Nanobody mutations at the surface of a Streptomyces SRPBCC family protein

The most distinctive residue at this site is a tryptophan that follows a glycine on a helix, the largest amino acid beside the smallest. A second helix and an acidic loop lie nearby. The target is an SRPBCC family protein from Streptomyces, and the binder is a 118-residue nanobody.

Target sequence: MTATLHSEGDRQTLRFERDYRHPHGEVWRAVTDPELMGGWFPARVDRADGEPAPGTELTFTFEGDEEPPTHGTVLEFDEPSVFAFTWDGDTIRVELADTGENAAEGEGRCRLTLTASFEGREWAVRNAAGWHICLDLLKSVLEGREPKVSVGRRQSQLLKEYESRFGRA

Starting nanobody: QWQLVESGGGLVQAGGSLRLSCTASGFTYIFYVMGWYRQTAGNEREWVAFITSDGVAFYADSVKGRFTISRDNAKNTVYLQMNSLKPEDTAVYYCATDHLPRKSLVSWGQGTPVTVSS

Modelled complex:
Amino acid sequence: MTATLHSEGDRQTLRFERDYRHPHGEVWRAVTDPELMGGWFPARVDRADGEPAPGTELTFTFEGDEEPPTHGTVLEFDEPSVFAFTWDGDTIRVELADTGENAAEGEGRCRLTLTASFEGREWAVRNAAGWHICLDLLKSVLEGREPKVSVGRRQSQLLKEYESRFGRA
Amino acid sequence: QWQLVESGGGLVQAGGSLRLSCTASGFTYIFYVMGWYRQTAGNEREWVAFITSDGVAFYADSVKGRFTISRDNAKNTVYLQMNSLKPEDTAVYYCATDHLPRKSLVSWGQGTPVTVSS
């Protein structure tokens, strides 16, 4: 599922919706536990041990190089439904809804909504492609398997797709 | 640590061509694209082009049809072929890496000045 884009002046908001065939609690853990985030989030996330709360500081580190870390702050942590935080000038919000009523054991369903808000229309295509890949990787994490396609080829495909959708040619 | 070294800038007459090179040292990356930005005095850096690790190129409208970005993965090098240069292309050109999704640029080179005279 591709993102929708909403613009208010220079403020851009991407919205992704995904349906995962996994229990709500399993998805919650995958999106909030820094160790599990390592399989899908674009950087290593570090924070104090224990449950995060509004005001908890986050540090984001890109692996493989000595880049300076980037930073953020938890805005909402409403288990098991909402995790929102800043990442430099961006705001990321993940909301989960349990959609697996009467599901058999191990066959739960969860709807995830991710919003990413940022400044600059020129970044919309690249941010959409990047978060799209991250949410595809989250599916692989939940399924316990490695991604089937190389990230580089996937980046190129999605950049072309979002360029077509958002009109930044 | 990433190190980006640009070369190929200089003085050229309008209508002329230049080829910029950017060699990266360090490691090759999976969440990064490589590209070119340019900056005139008193202005923010302007995006020019970027290329994915599998060789797909993207361009700003102002340079489409005149500039071509390419890469040689074996040499960890990205090239910008600039044809049909105009005086408004005068700028310092920077090679950079960038994440997807976007965060602060990972690294900038030192810049290579390009001057296009009439």

All structures and outcomes here are computed predictions, and no binding has been measured. Numbering is sequential along each chain, with no antibody scheme. Every mutation is in the binder, and each candidate is compared with the parent sequence, meaning the best design so far.

1. Thr52Asn + Lys103Val. Thr52 in CDR2 hydrogen bonds to target Ser156, while Lys103 in CDR3 lies against target Phe62 and Trp87 and forms a salt bridge with Asp90. The modelled interaction gets weaker, so the parent sequence stays. No reliable pose emerges. Losing the charge pair is a plausible cost, but either mutation could be responsible.

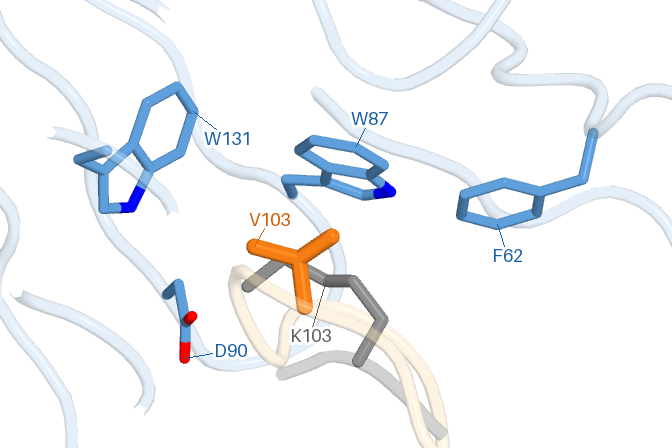
Lys103Val near target Phe62, Trp87 and Asp90, with the old side chain gray, the new one orange and target residues blue. In every panel, a dashed line is a polar contact in that particular model; some don't hold up in repeat predictions, and the text doesn't count them.

2. Phe50Tyr + Phe58Tyr. In CDR2, Phe50 rests on target Arg126 and Leu159, and Phe58 on target Leu159, Lys160 and Glu163. The pair is expected to hurt and is dropped. The binder's placement is uncertain, though at least one added hydroxyl may fit poorly around that nonpolar leucine.

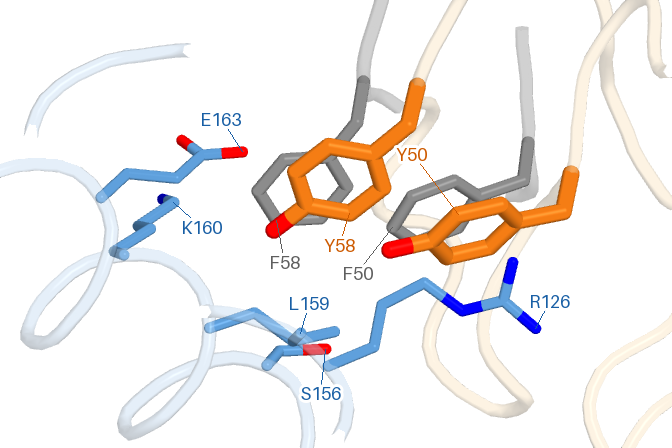
Phe50Tyr + Phe58Tyr with target Arg126, Leu159, Lys160 and Glu163.

3. Pro101Ile. This CDR3 proline sits against target Pro42, Asn127, Gly130 and Trp131. The prediction hardly moves, and proline stays. Isoleucine trades target Asn127 for Trp87, and the backbone hydrogen bond to Asn127 passes from binder Arg102 to Leu100. Gains and losses appear to cancel.

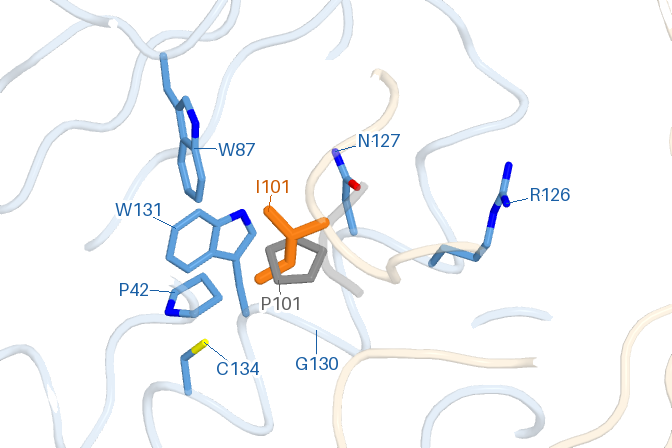
Pro101Ile among target Pro42, Trp87, Asn127, Gly130 and Trp131.

4. Ile30Arg + Leu105Pro. Ile30 in CDR1 touches target Val151 and makes a backbone hydrogen bond to Gln155, while Leu105 in CDR3 has no consistent partner. The modelled interaction gets stronger, and this candidate becomes the parent sequence. Arg30 still meets target Val151 and hydrogen bonds to the backbone of Gly38 and Gly39. Pro105 makes no lasting contact but might stiffen its loop, so the credit cannot be assigned.

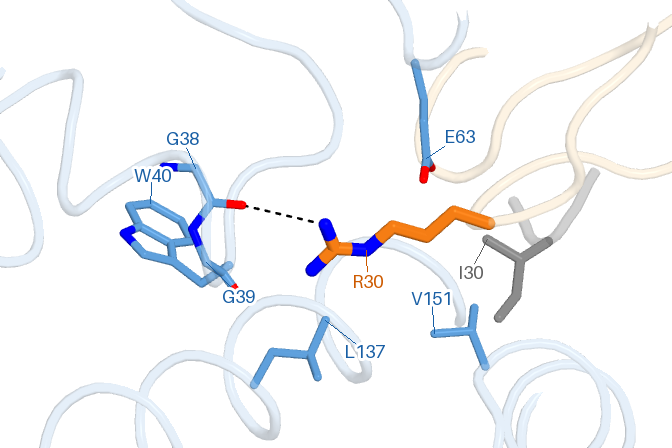
Ile30Arg beside target Gly38, Gly39 and Val151.

5. His99Ile. His99 in CDR3 leans on target Phe62. Predicted binding is about the same, and histidine is retained. Isoleucine keeps that contact and adds target Pro42, suggesting that either side chain covers this nonpolar patch adequately.

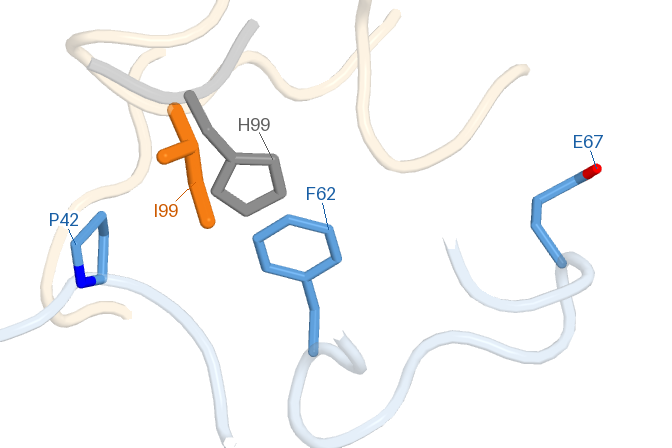
His99Ile with target Pro42, Phe62 and Glu67.

6. Phe50Arg. The CDR2 ring contacts target Arg126 and Leu159. This mutation is expected to hurt badly and is discarded. There is no dependable structure to inspect, but the likely problem is replacing a nonpolar ring with a positive charge beside the target's own arginine.

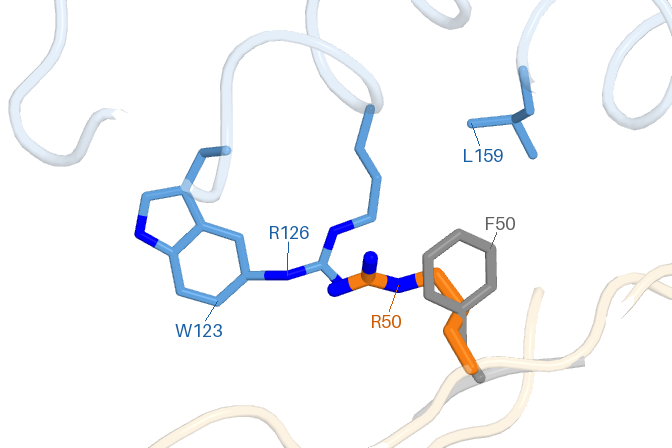
Phe50Arg overlaid on the parent's pose, with target Trp123, Arg126 and Leu159.

7. Pro101Leu. The CDR3 proline still meets target Pro42, Asn127, Gly130 and Trp131. Leucine strengthens the modelled interaction and is carried forward. It touches the same residues, while binder His99 gains target Pro42 and binder Leu100 gains target Ala129 and Gly130. Binder Arg30 loses its bonds to target Gly38 and Gly39. Leucine branches farther from the backbone than isoleucine and may seat the loop better, although the two are tested in different parents.

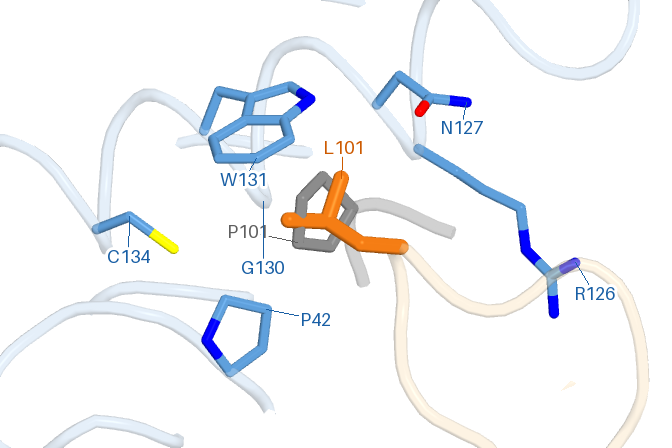
Pro101Leu among target Pro42, Asn127, Gly130 and Trp131.

8. Thr52Tyr. The CDR2 threonine nestles against target Ser156 and hydrogen bonds to it. With tyrosine, the modelled interaction gets much weaker, so threonine stays. The ring contacts target Leu159 instead, binder Phe50 loses that leucine, and binder Phe31 loses its backbone bond to target Gln155. Tyrosine probably crowds a spot suited to a short hydroxyl side chain.

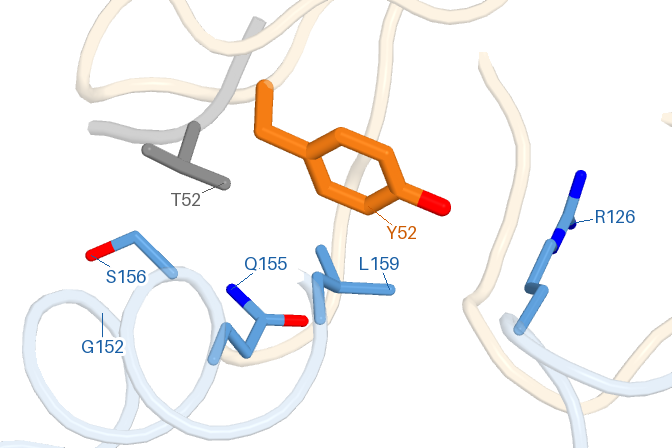
Thr52Tyr near target Gln155, Ser156 and Leu159.

9. Ser104Thr. This CDR3 serine has no stable contact with the target. The effect is predicted to be neutral, and the parent sequence is unchanged. Threonine finds no partner either, which probably explains the result, even though binder Leu100 picks up target Gln155 and binder Leu101 picks up target Trp87.

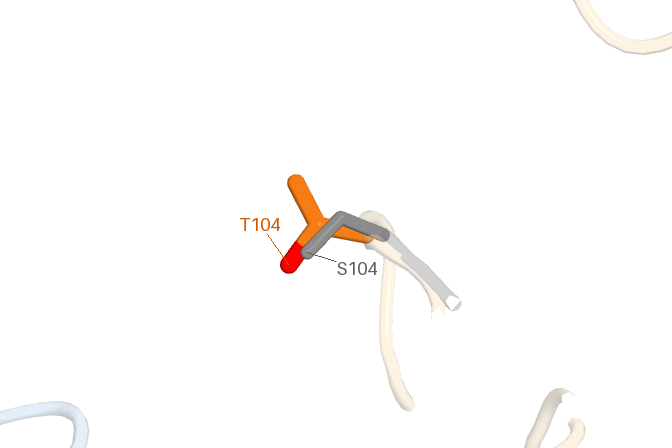
Ser104Thr, with no target residue close enough to draw.

10. Val33Asn + Val56Glu. Val33 in CDR1 grazes target Gln155, and Val56 in CDR2 lies against target Ser156 and Lys160. Together the mutations are expected to hurt, and neither is kept. Asn33 hydrogen bonds to target Gln155, and Glu56 adds a salt bridge to target Lys160. However, binder Phe31 loses target Val151 and Gln155, and binder Tyr32 loses its bond to the backbone of target Glu63. The new polar pairs may not repay the disturbance to CDR1.

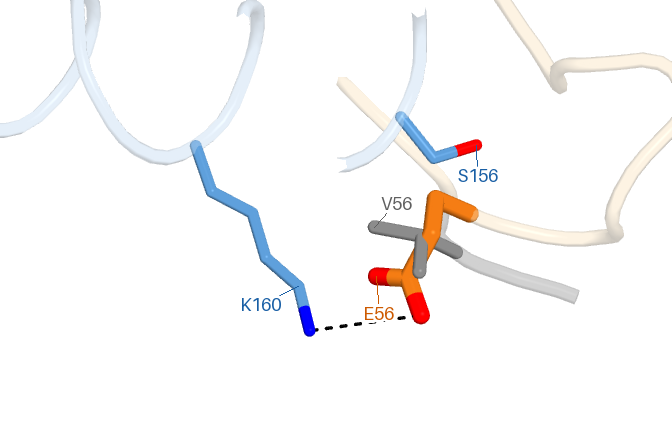
Val56Glu beside target Ser156 and Lys160.

11. Val106Thr. Val106 in CDR3 touches target Asp65 and shares a backbone hydrogen bond with Glu66. The modelled interaction weakens, so valine remains. Threonine only brushes target Phe62, Glu66 and Glu67. The two side chains have similar shapes, so the added polarity may be what loosens this stretch.

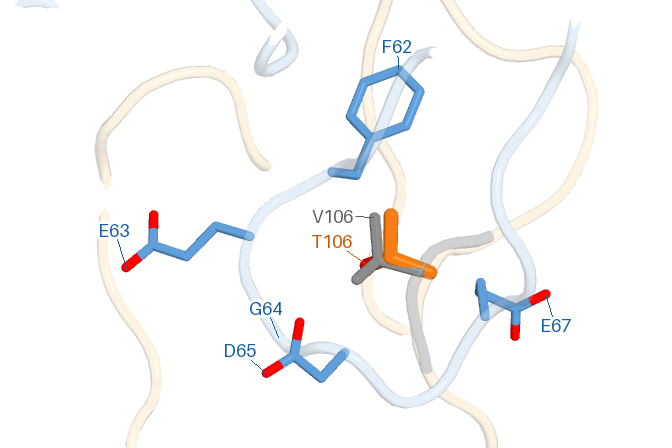
Val106Thr with target Phe62, Asp65 and Glu67.

12. Arg102His + Ser107Asn. In CDR3, Arg102 lies on target Phe62 and forms a salt bridge with Asp65, while Ser107 hydrogen bonds to target Glu66. This candidate has a weaker modelled interaction and is set aside. His102 instead meets target Trp123 and makes a backbone bond to Asn127, Asn107 has no regular partner, and binder Val106 loses its bond to target Glu66. Reduced contact with the acidic loop is the likely cost, though neither mutation is tested alone.

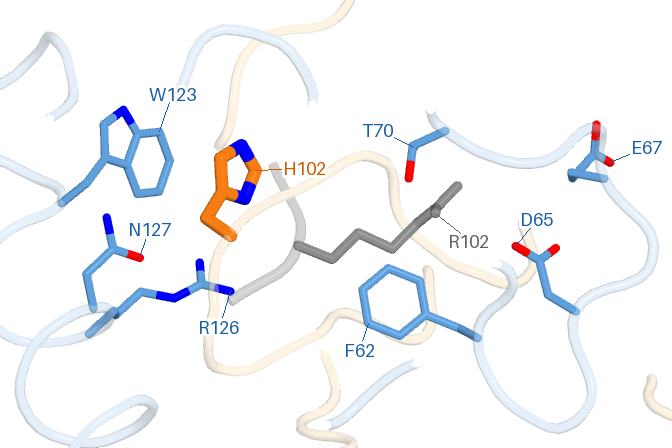
Arg102His among target Phe62, Asp65, Trp123 and Asn127.

13. Arg30Tyr. In the current parent sequence, this CDR1 arginine rests against target Val151. Tyrosine is expected to hurt and is not adopted. It only skims target Val151, Gly152 and Gln155. A flexible, positive side chain may suit this surface better, given the nearby target Glu146.

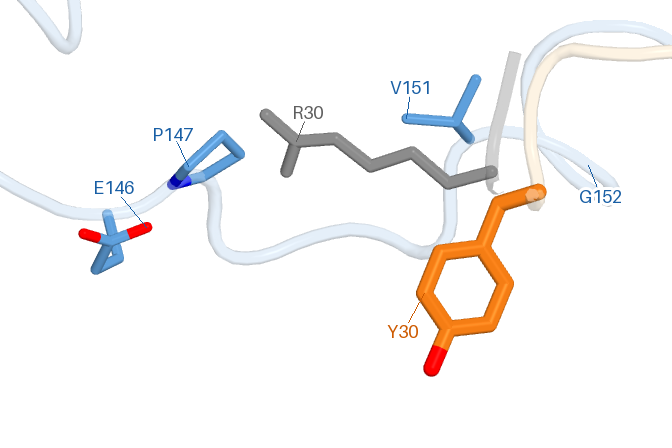
Arg30Tyr near target Glu146, Val151 and Gly152.

14. Tyr29Asn. Tyr29 in CDR1 makes glancing contact with target Glu63. The mutation is expected to help and joins the parent sequence. Asn29 hydrogen bonds to that glutamate, binder Tyr32 settles against it too, and binder Leu100 gains a backbone bond to target Arg126. The compact amide probably positions a donor more easily than the long ring does.

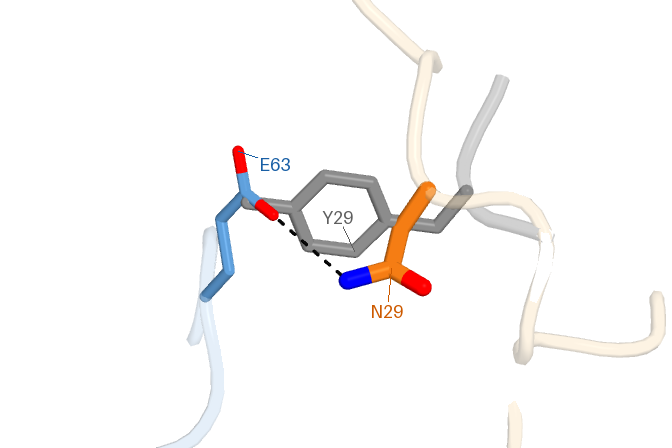
Tyr29Asn beside target Glu63.

15. Leu101Ala + Lys103Ser. In CDR3, Leu101 contacts target Pro42, Trp87, Asn127, Gly130 and Trp131, while Lys103 pairs with target Asp90 and lies along Trp123. The modelled interaction gets far weaker, and both mutations are rejected. Ala101 retains only target Gly130 and Trp131, and Ser103 replaces the salt bridge with hydrogen bonds to target Asp90 and Asn127. The pose shifts, and binder Asn29 and Tyr32 lose target Glu63. Lost bulk, lost charge or both could explain this.

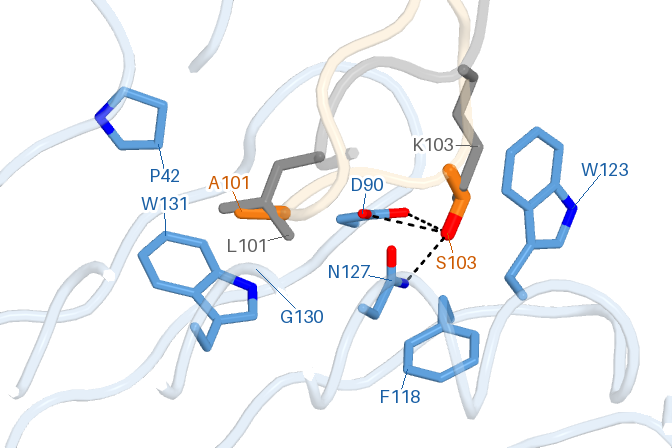
Leu101Ala + Lys103Ser with target Pro42, Asp90, Trp123, Asn127, Gly130 and Trp131.

The best design overall is candidate 14, carrying Tyr29Asn + Ile30Arg + Pro101Leu + Leu105Pro. Its modelled interaction is far stronger than that of the starting nanobody, and its interface is predicted with confidence.

Final nanobody: QWQLVESGGGLVQAGGSLRLSCTASGFTNRFYVMGWYRQTAGNEREWVAFITSDGVAFYADSVKGRFTISRDNAKNTVYLQMNSLKPEDTAVYYCATDHLLRKSPVSWGQGTPVTVSS

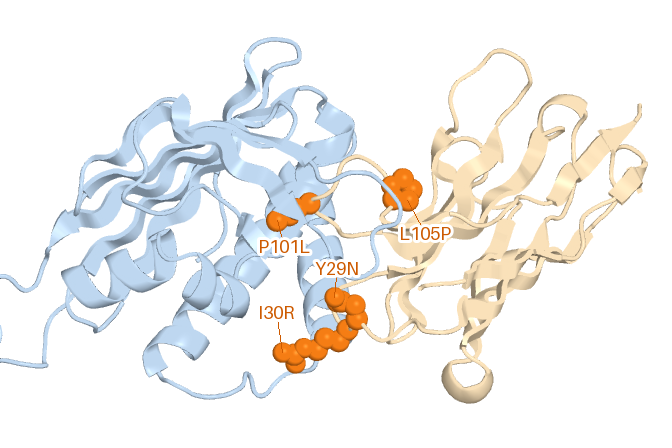
The whole final complex, with the target pale blue, the binder pale orange and side chains that differ from the start as orange spheres.

The predictions favor a nonpolar CDR3 centre, with Leu100 and Leu101 covering the target helix from Arg126 to Trp131. Position 99 accepts histidine or isoleucine, and position 104 serine or threonine. Around them, the favored design has positive side chains at 102 and 103 facing target Asp65 and Asp90, and valine at 106 against the acidic loop.

In CDR2, the predictions favor phenylalanines at 50 and 58 on target Leu159, and a small hydroxyl side chain at 52 for target Ser156. In CDR1, they favor a compact hydrogen bond donor at 29 for target Glu63, and arginine at 30, which in the final model touches target Val151 and forms a salt bridge with Glu146.

The changes expected to hurt most are arginine at 50, a bulky ring at 52, and shrinking 101 and 103 together. The models also argue against adding a polar pair at the expense of neighbouring contacts.